Side-chain replacements in a minibinder against MazG

The surface covered by the binder was a largely helical, hydrophobic stretch of MazG, a nucleotide pyrophosphohydrolase from Eubacteriales, with charged residues scattered among the nonpolar ones. The 75-residue minibinder lay against it with two helices. All structures were predicted, and every binding outcome was inferred from them rather than measured.

Target sequence: MKKLNGKHVFQMAKIIKEANLKDELGDIIRKYQKSDKEGQEIDIEGAGVDAIMTVVACCGDDRVEQRIYDLLDDVFGKKFAEMELDEIAESFKELAQKNNLLSFFKSAGLLKQ

Starting binder: SDDEVRRILRRKGRAVGRALIVVNEIIKNNNDDDEDSEEVELAALAALLFEILIAIFEFVVEVRELLRRRRRRRQ

In silico complex, binder last:
Amino acid sequence: MKKLNGKHVFQMAKIIKEANLKDELGDIIRKYQKSDKEGQEIDIEGAGVDAIMTVVACCGDDRVEQRIYDLLDDVFGKKFAEMELDEIAESFKELAQKNNLLSFFKSAGLLKQ
Amino acid sequence: SDDEVRRILRRKGRAVGRALIVVNEIIKNNNDDDEDSEEVELAALAALLFEILIAIFEFVVEVRELLRRRRRRRQ
């Protein structure tokens, strides 16, 4: 399994652009950001489910699906389509542990401030 | 039952929701008019996409395990 690198970021950028995920996920973020500013309790679970369903819907586009497979094939170093579901889940856990991407980006954003 | 599947989905939704909040904080702190802001926003969205993919496949695995247990009880 590879650590994430610049090639993978570029591959993810293509997925985000082709699936219009910037707008789709941005709308979800803005909806829940507005609720927070109004002092309402944020429906964290609802926001997350909306995001999950948005990405699932994007996988119905064959071009987006293929780009996801290409990304995962390269990251995992094996054919994603041939992996069993248990293997897939374990591989994603390993990837998340090795990269800790959201914590890294949060720290980088705070340092820029 | 449908309640058990719904509980699994809500747990995955909570994990993704926390990632959404982190991504919102990163984007909000990044000043939208800066050329570097597009790279940071893209990196944050890419990290979010991975968290969502993790949640999707973990959900599928847990539902498969739930259904496997139900079939064993009906033998």

Binder helix 1 rested mainly on target Ile29 and the target segment from Ile44 to Ile52. Helix 2 covered target Met12, Leu25, Val55, Phe92 and their neighbours. Each candidate was made from the template, meaning the best design so far, and its replacements were carried forward only if it became the new template.

1. L42A/I54L changed two helix 2 residues of the starting binder: Leu42, which lay against target Ala13 and Ile16, and Ile54, against target Phe92 and Ala96. Predicted binding afterwards was about the same. Ala42 only grazed target Ala13, while Leu54 kept both partners, suggesting that some bulk at position 42 was dispensable.

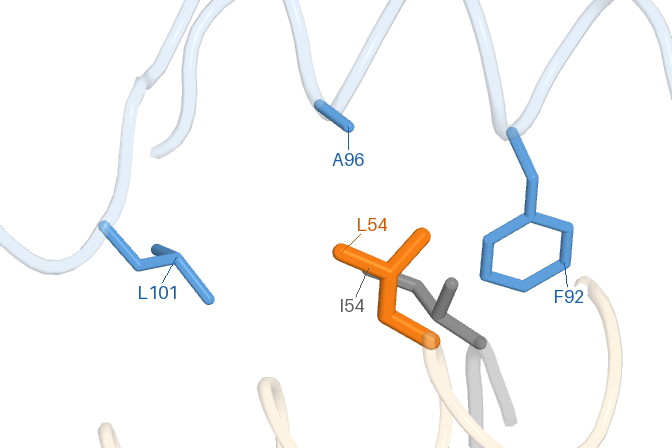
I54L beside target Phe92, Ala96 and Leu101, with the old side chain gray, the new one orange and target residues blue. These views use one predicted model apiece and draw its polar contacts as dashes; the text counts only contacts that most of the models share.

2. I26D/N29T altered helix 1, where Ile26 leaned on target Lys106 and Asn29 brushed target Gln113. In a word, the prediction was neutral. Asp26 formed a salt bridge with the same lysine, and Thr29 had no lasting contact. The charge pair may simply have made up for the packing it replaced.

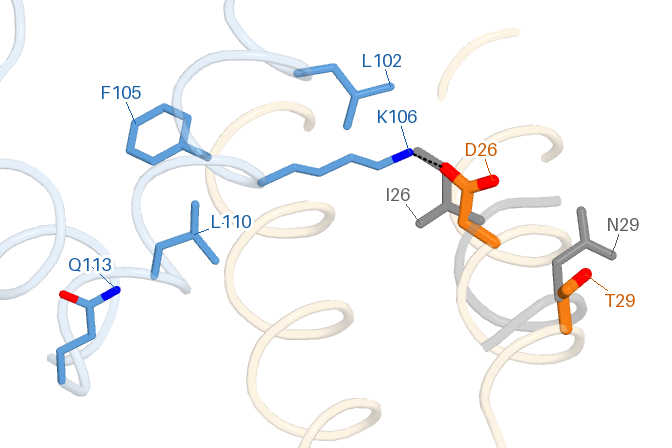
I26D/N29T near target Phe105, Lys106 and Gln113.

3. L9F/N30S replaced Leu9, a helix 1 residue touching target Val49, and Asn30, a loop residue with no stable target partner. With these applied, modelled binding stayed flat. Phe9 also reached target Ile52 and Met53, but binder Ala55 lost target Ile52, so the ring perhaps only redistributed the packing.

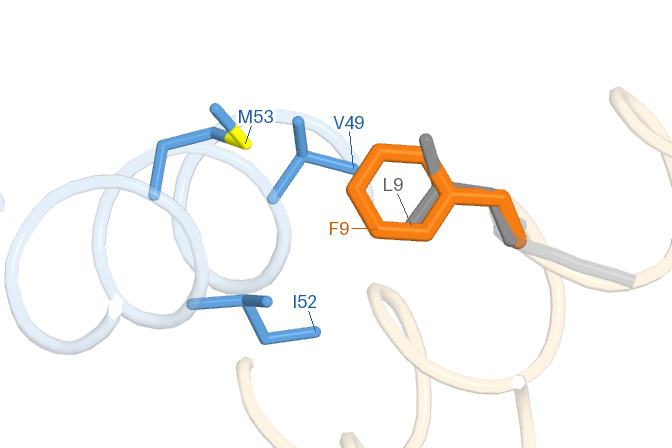
L9F beside target Val49, Ile52 and Met53.

4. N29E/N30A changed Asn29, lightly touching target Gln113, and the unengaged loop residue Asn30. Expected binding was essentially unchanged. Glu29 hydrogen-bonded to target Gln113, while binder Ile21 left target Ile44 and binder Glu65 approached the like-charged target Asp86. These small effects may have cancelled.

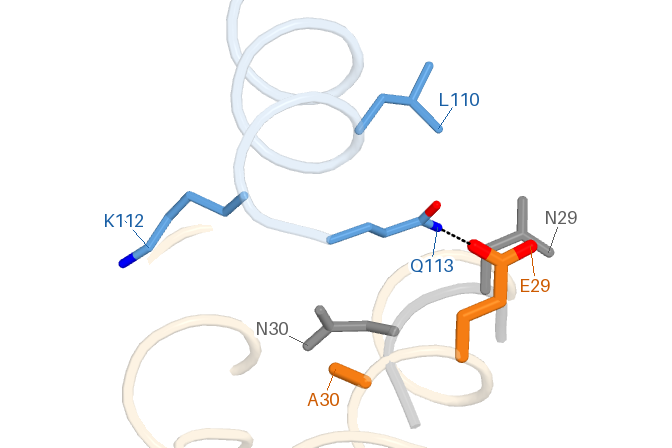
N29E/N30A near target Leu110, Lys112 and Gln113.

5. K12Y/I54M replaced Lys12 in helix 1, which skimmed target Ile52, and Ile54 in helix 2, which sat on target Phe92 and Ala96. The computed verdict, in a word, was better, and this candidate became the template. Both new residues kept the old contacts; binder Leu20 gained target Ala51, and binder Ala55 lost target Ile52. Flexible methionine might fit the aromatic ring more comfortably, but the contacts did not explain the gain, and neither replacement was tested alone.

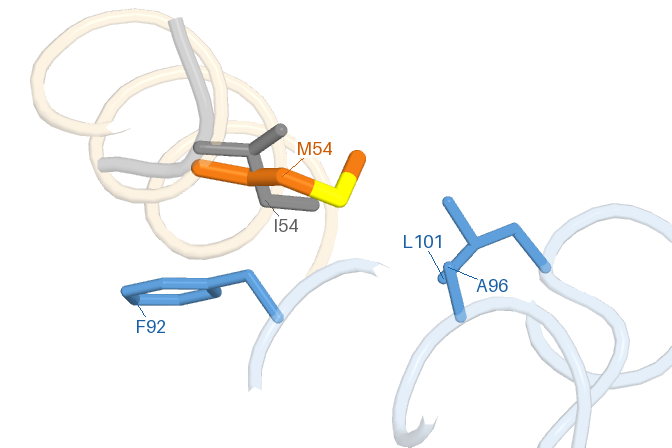
I54M beside target Phe92, Ala96 and Leu101.

6. G13Y/I52M changed Gly13 in helix 1, lightly touching target Gly48, Val49 and their neighbours, and binder Ile52 in helix 2, nestled against target Leu25, Ile52 and Val55. With this pair applied, predicted binding fell sharply. No reliable pose emerged. A tyrosine probably lacked room where the helices passed so closely, although the methionine could also have contributed.

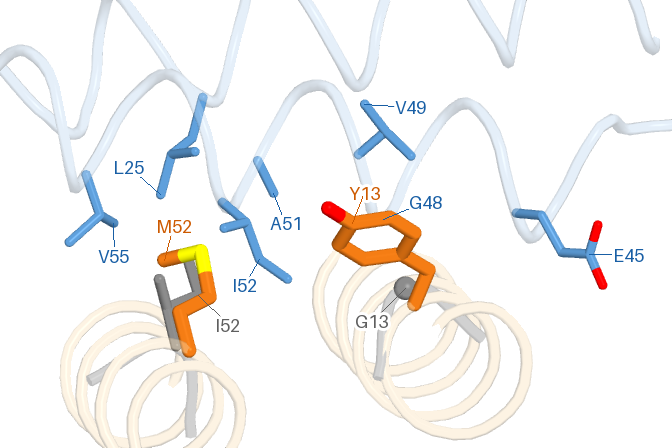
G13Y/I52M among target Leu25, Gly48, Val49, Ile52 and Val55.

7. V22S/A46T replaced Val22 in helix 1, which had no consistent contact in this template, and Ala46 in helix 2, which met target Met12. Modelled binding afterwards was much the same. Thr46 added target Phe105, while binder Leu49 lost target Ile15. The site apparently accepted a slightly larger side chain without rewarding it.

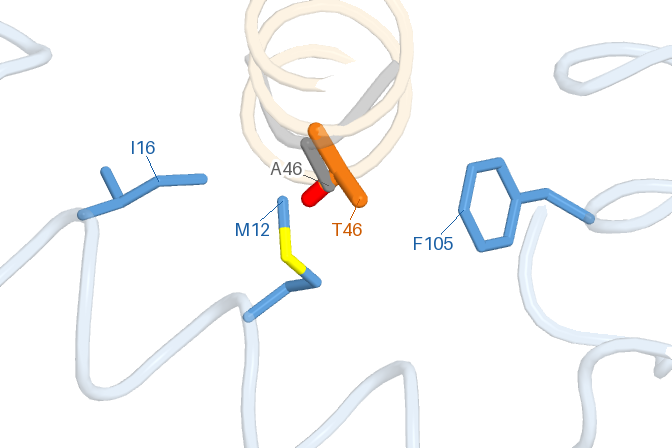
A46T beside target Met12, Ile16 and Phe105.

8. V22H/V61A changed the unengaged Val22 along with Val61, which rested on target Leu85 and Ala89 from helix 2. Neutral best summed up the prediction. His22 found no partner, and Ala61 only brushed those two target residues, so the valine's packing seemed to contribute little.

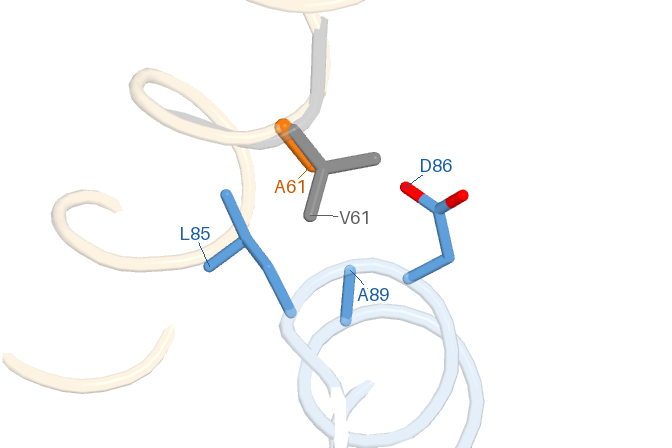
V61A near target Leu85, Asp86 and Ala89.

9. R10E/K28A removed two positive charges from helix 1: Arg10, lying along target Glu45, and Lys28, grazing target Gln33. With both applied, expected binding held level. Glu10 put a like charge near target Glu45, and Ala28 made no persistent contact. Water may have screened the repulsion.

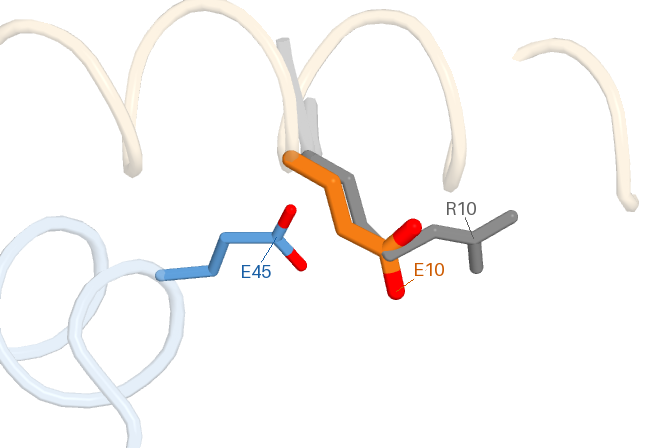
R10E beside target Glu45.

10. E58S/R64A shortened two helix 2 residues. Glu58 had touched target Lys93, and Arg64 had lain on target Leu85 while salt-bridging target Asp86. Computed binding afterwards was about the same. The bridge disappeared, both new residues made only glancing contacts, and nearby hydrophobic packing shifted. That charge pair was apparently not essential.

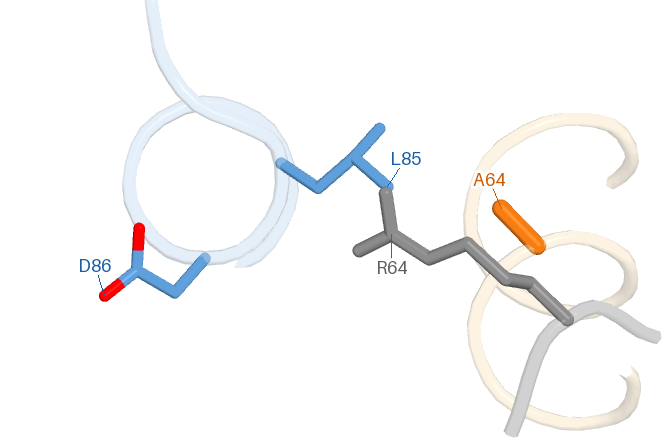
R64A beside target Leu85 and Asp86.

11. V40R/I52W enlarged two helix 2 residues: Val40, against target Leu110, and binder Ile52, against target Leu25, Ile52 and Val55. Put briefly, the prediction was far worse. The binder could not be placed with confidence. Tryptophan may have been the wrong shape for a site fitted to isoleucine, though arginine also brought charge to a nonpolar contact.

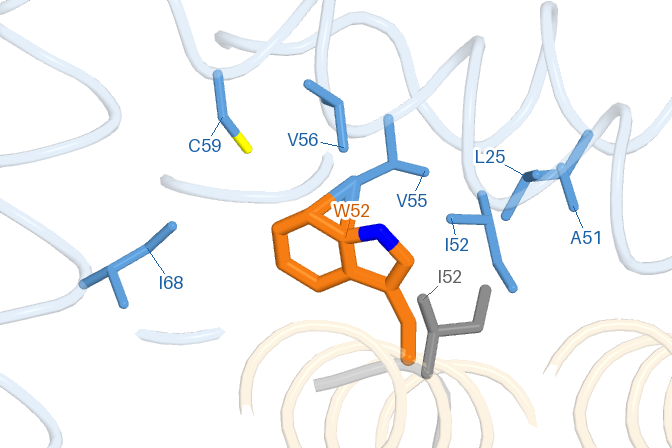
I52W among target Leu25, Ile52, Val55 and Val56.

12. L20F/I26V changed helix 1 at Leu20, seated on target Ile29, Ala47 and Ala51, and Ile26, which skimmed target Gly109 and Leu111. With these applied, modelled binding went down. Phe20 kept the leucine's partners and added target Ile28, but Val26 was disengaged and binder Leu48 lost target Leu25. The ring may have won its extra contact by disturbing neighbouring packing.

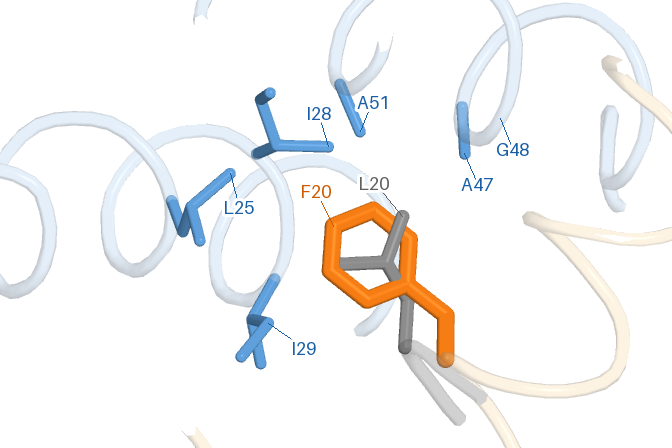
L20F among target Ile28, Ile29, Ala47 and Ala51.

13. R10K/F50M replaced Arg10, alongside target Glu45, and Phe50, a helix 2 residue surrounded by target Met12, Phe92, Leu95 and Leu101. Predicted binding afterwards was roughly unchanged. Lys10 just reached the glutamate, and Met50 retained only target Met12. A long nonpolar side chain perhaps filled enough of the pocket without a ring.

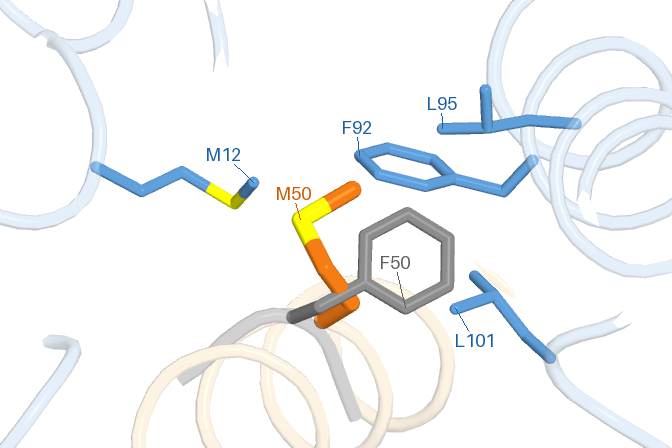
F50M among target Met12, Phe92, Leu95 and Leu101.

14. L9F/I56M changed Leu9, here touching target Val49 and Met53, and Ile56 in helix 2, against target Val55 and Val56. The one-word prediction was worse. Phe9 traded target Met53 for target Ile52, Met56 lost target Val55, and binder Ile52 lost target Leu25. Since L9F had been tolerated in candidate 3, losing the branched Ile56 was the likelier cause, although the template had changed in between.

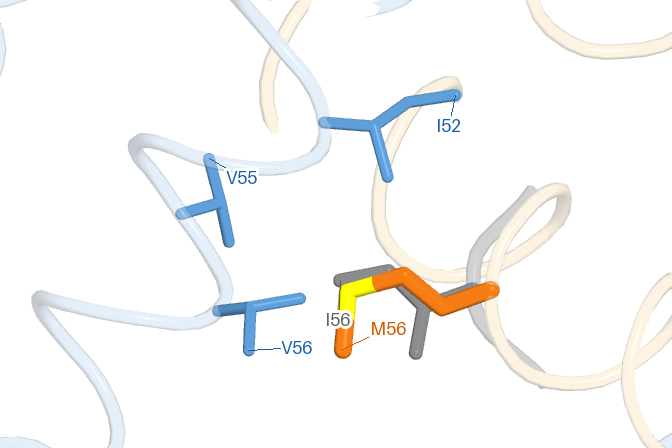
I56M beside target Ile52, Val55 and Val56.

15. L9D/L20E put acids in place of Leu9, on target Val49 and Met53, and Leu20, on target Ile29, Ala47 and Ala51. With both applied, expected binding dropped steeply. There was no trustworthy pose from which to read contacts. Burying carboxylates against nonpolar side chains strips them of water without compensation, which probably accounted for the loss.

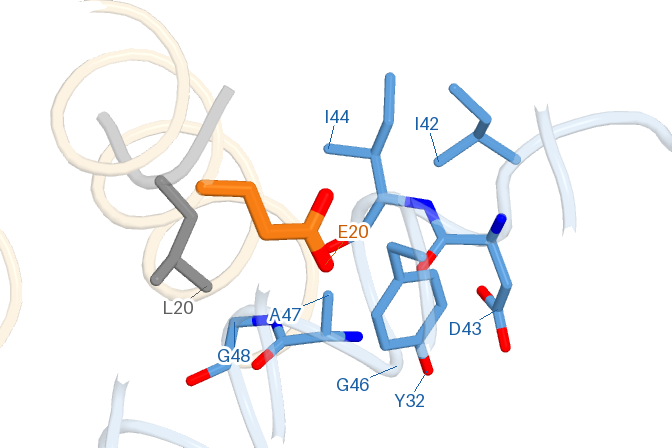
L20E laid onto the template's pose, near target Tyr32, Ile44 and Ala47.

16. G13L/V16I enlarged Gly13, close to the target segment from Ile44 to Ile52, and Val16, one helical turn along and against target Gly48 and Ile52. Computed binding afterwards was much weaker. Leu13 pressed on target Glu45, Gly48 and Val49, and Ile16 kept the valine's partners, but binder Leu9 lost target Val49 and Met53. Added bulk likely wedged the helices apart, a reading that also fitted the tyrosine in candidate 6.

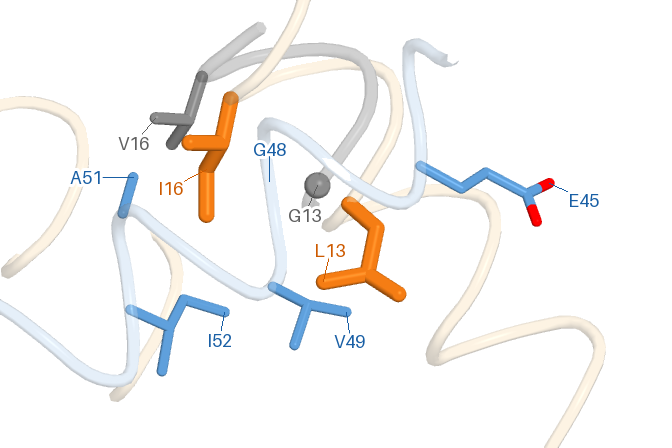
G13L/V16I beside target Glu45, Gly48, Val49 and Ile52.

17. F50A/L53V trimmed helix 2 at Phe50, among target Met12, Phe92, Leu95 and Leu101, and Leu53, against target Ile68 and Phe92. In a word, the modelled result was worse. Ala50 scarcely reached target Leu101, and Val53 kept only target Phe92. Unlike the earlier methionine at position 50, this smaller pair probably left the pocket underfilled.

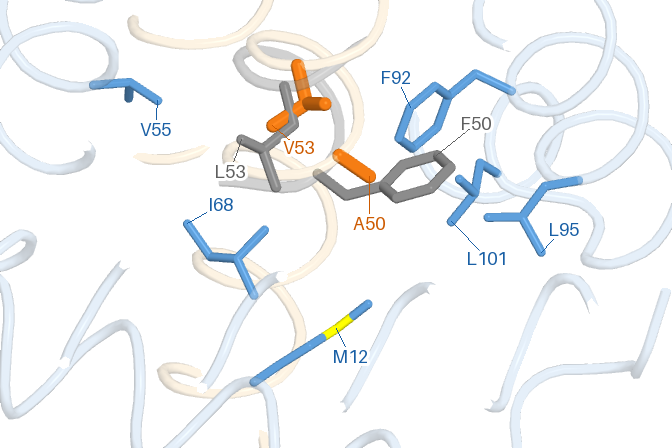
F50A/L53V among target Met12, Ile68, Phe92 and Leu101.

18. I52K/R64H replaced binder Ile52, against target Leu25, Ile52 and Val55, and Arg64, which touched target Leu85 and paired with target Asp86. With these applied, predicted binding went far down. No dependable pose was found. Because losing Arg64 had been tolerated in candidate 10, lysine's charge in a hydrophobic site was the more plausible cause.

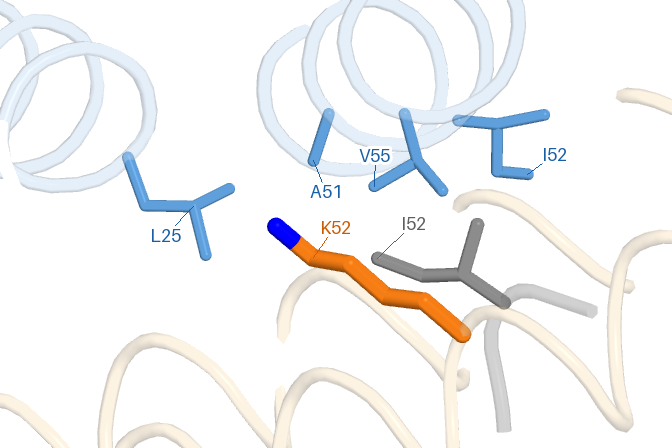
I52K among target Leu25, Ala51, Ile52 and Val55.

19. I21F/E51Y replaced Ile21 in helix 1 and Glu51 in helix 2, neither of which held a stable target contact in the template. Predicted binding afterwards was stronger, and this candidate became the template. Phe21 settled against target Ile29, Ile42, Ile44 and Ala47, and Tyr51 against target Leu102 and Phe105. Covering these nonpolar patches likely outweighed the packing lost at target Leu25 and Ala51, though the share due to each ring was unknown.

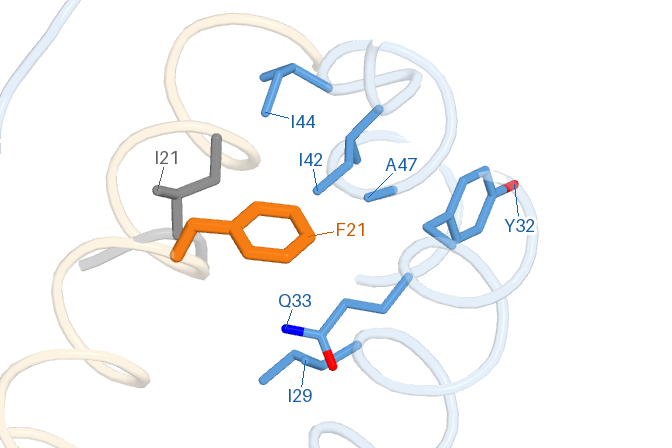
I21F among target Ile29, Ile42, Ile44 and Ala47.

The best design overall was candidate 19, carrying K12Y/I21F/E51Y/I54M. It was predicted to bind better than the starting binder, and its interface was modelled with confidence.

Final binder: SDDEVRRILRRYGRAVGRALFVVNEIIKNNNDDDEDSEEVELAALAALLFYILMAIFEFVVEVRELLRRRRRRRQ

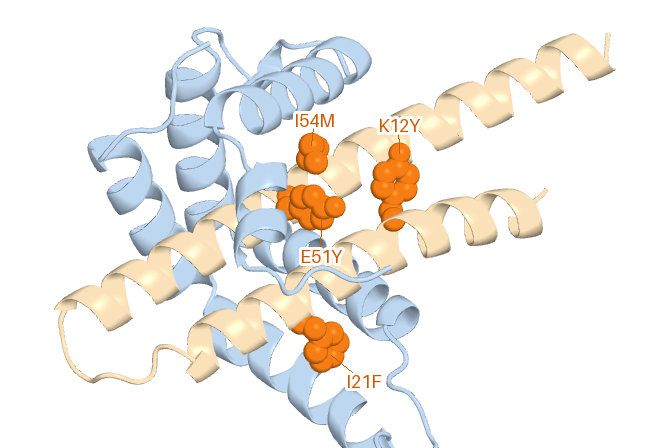
The whole final complex, with the target pale blue, the binder pale orange and side chains that differ from the start as orange spheres.

On this target, the predictions favored well-fitted hydrophobic packing from both binder helices. Since replacements came in pairs, the preference at any single position remained an inference. Helix 1 did best with nonpolar residues at positions 9 and 16, leucine at 20, and glycine at 13, where the target helix passed closely. Helix 2 did best with branched isoleucines at 52 and 56, facing target Val55, and enough nonpolar bulk at 50 and 53 to fill the space around target Phe92. The predicted gains came from binder Tyr12 with Met54, and from binder Phe21 with Tyr51, whose rings reached additional hydrophobic surface.

Changes to polar contacts at binder positions 10, 26, 29, 58 and 64 made little computed difference. The predictions argued against bulk at binder position 13, acids at 9 and 20, shrinking 50 and 53 together, and replacing binder Ile52, and more tentatively against a ring at 20 or methionine at 56. They favored larger side chains where open nonpolar surface lay within reach, and the existing ones where the fit was already close.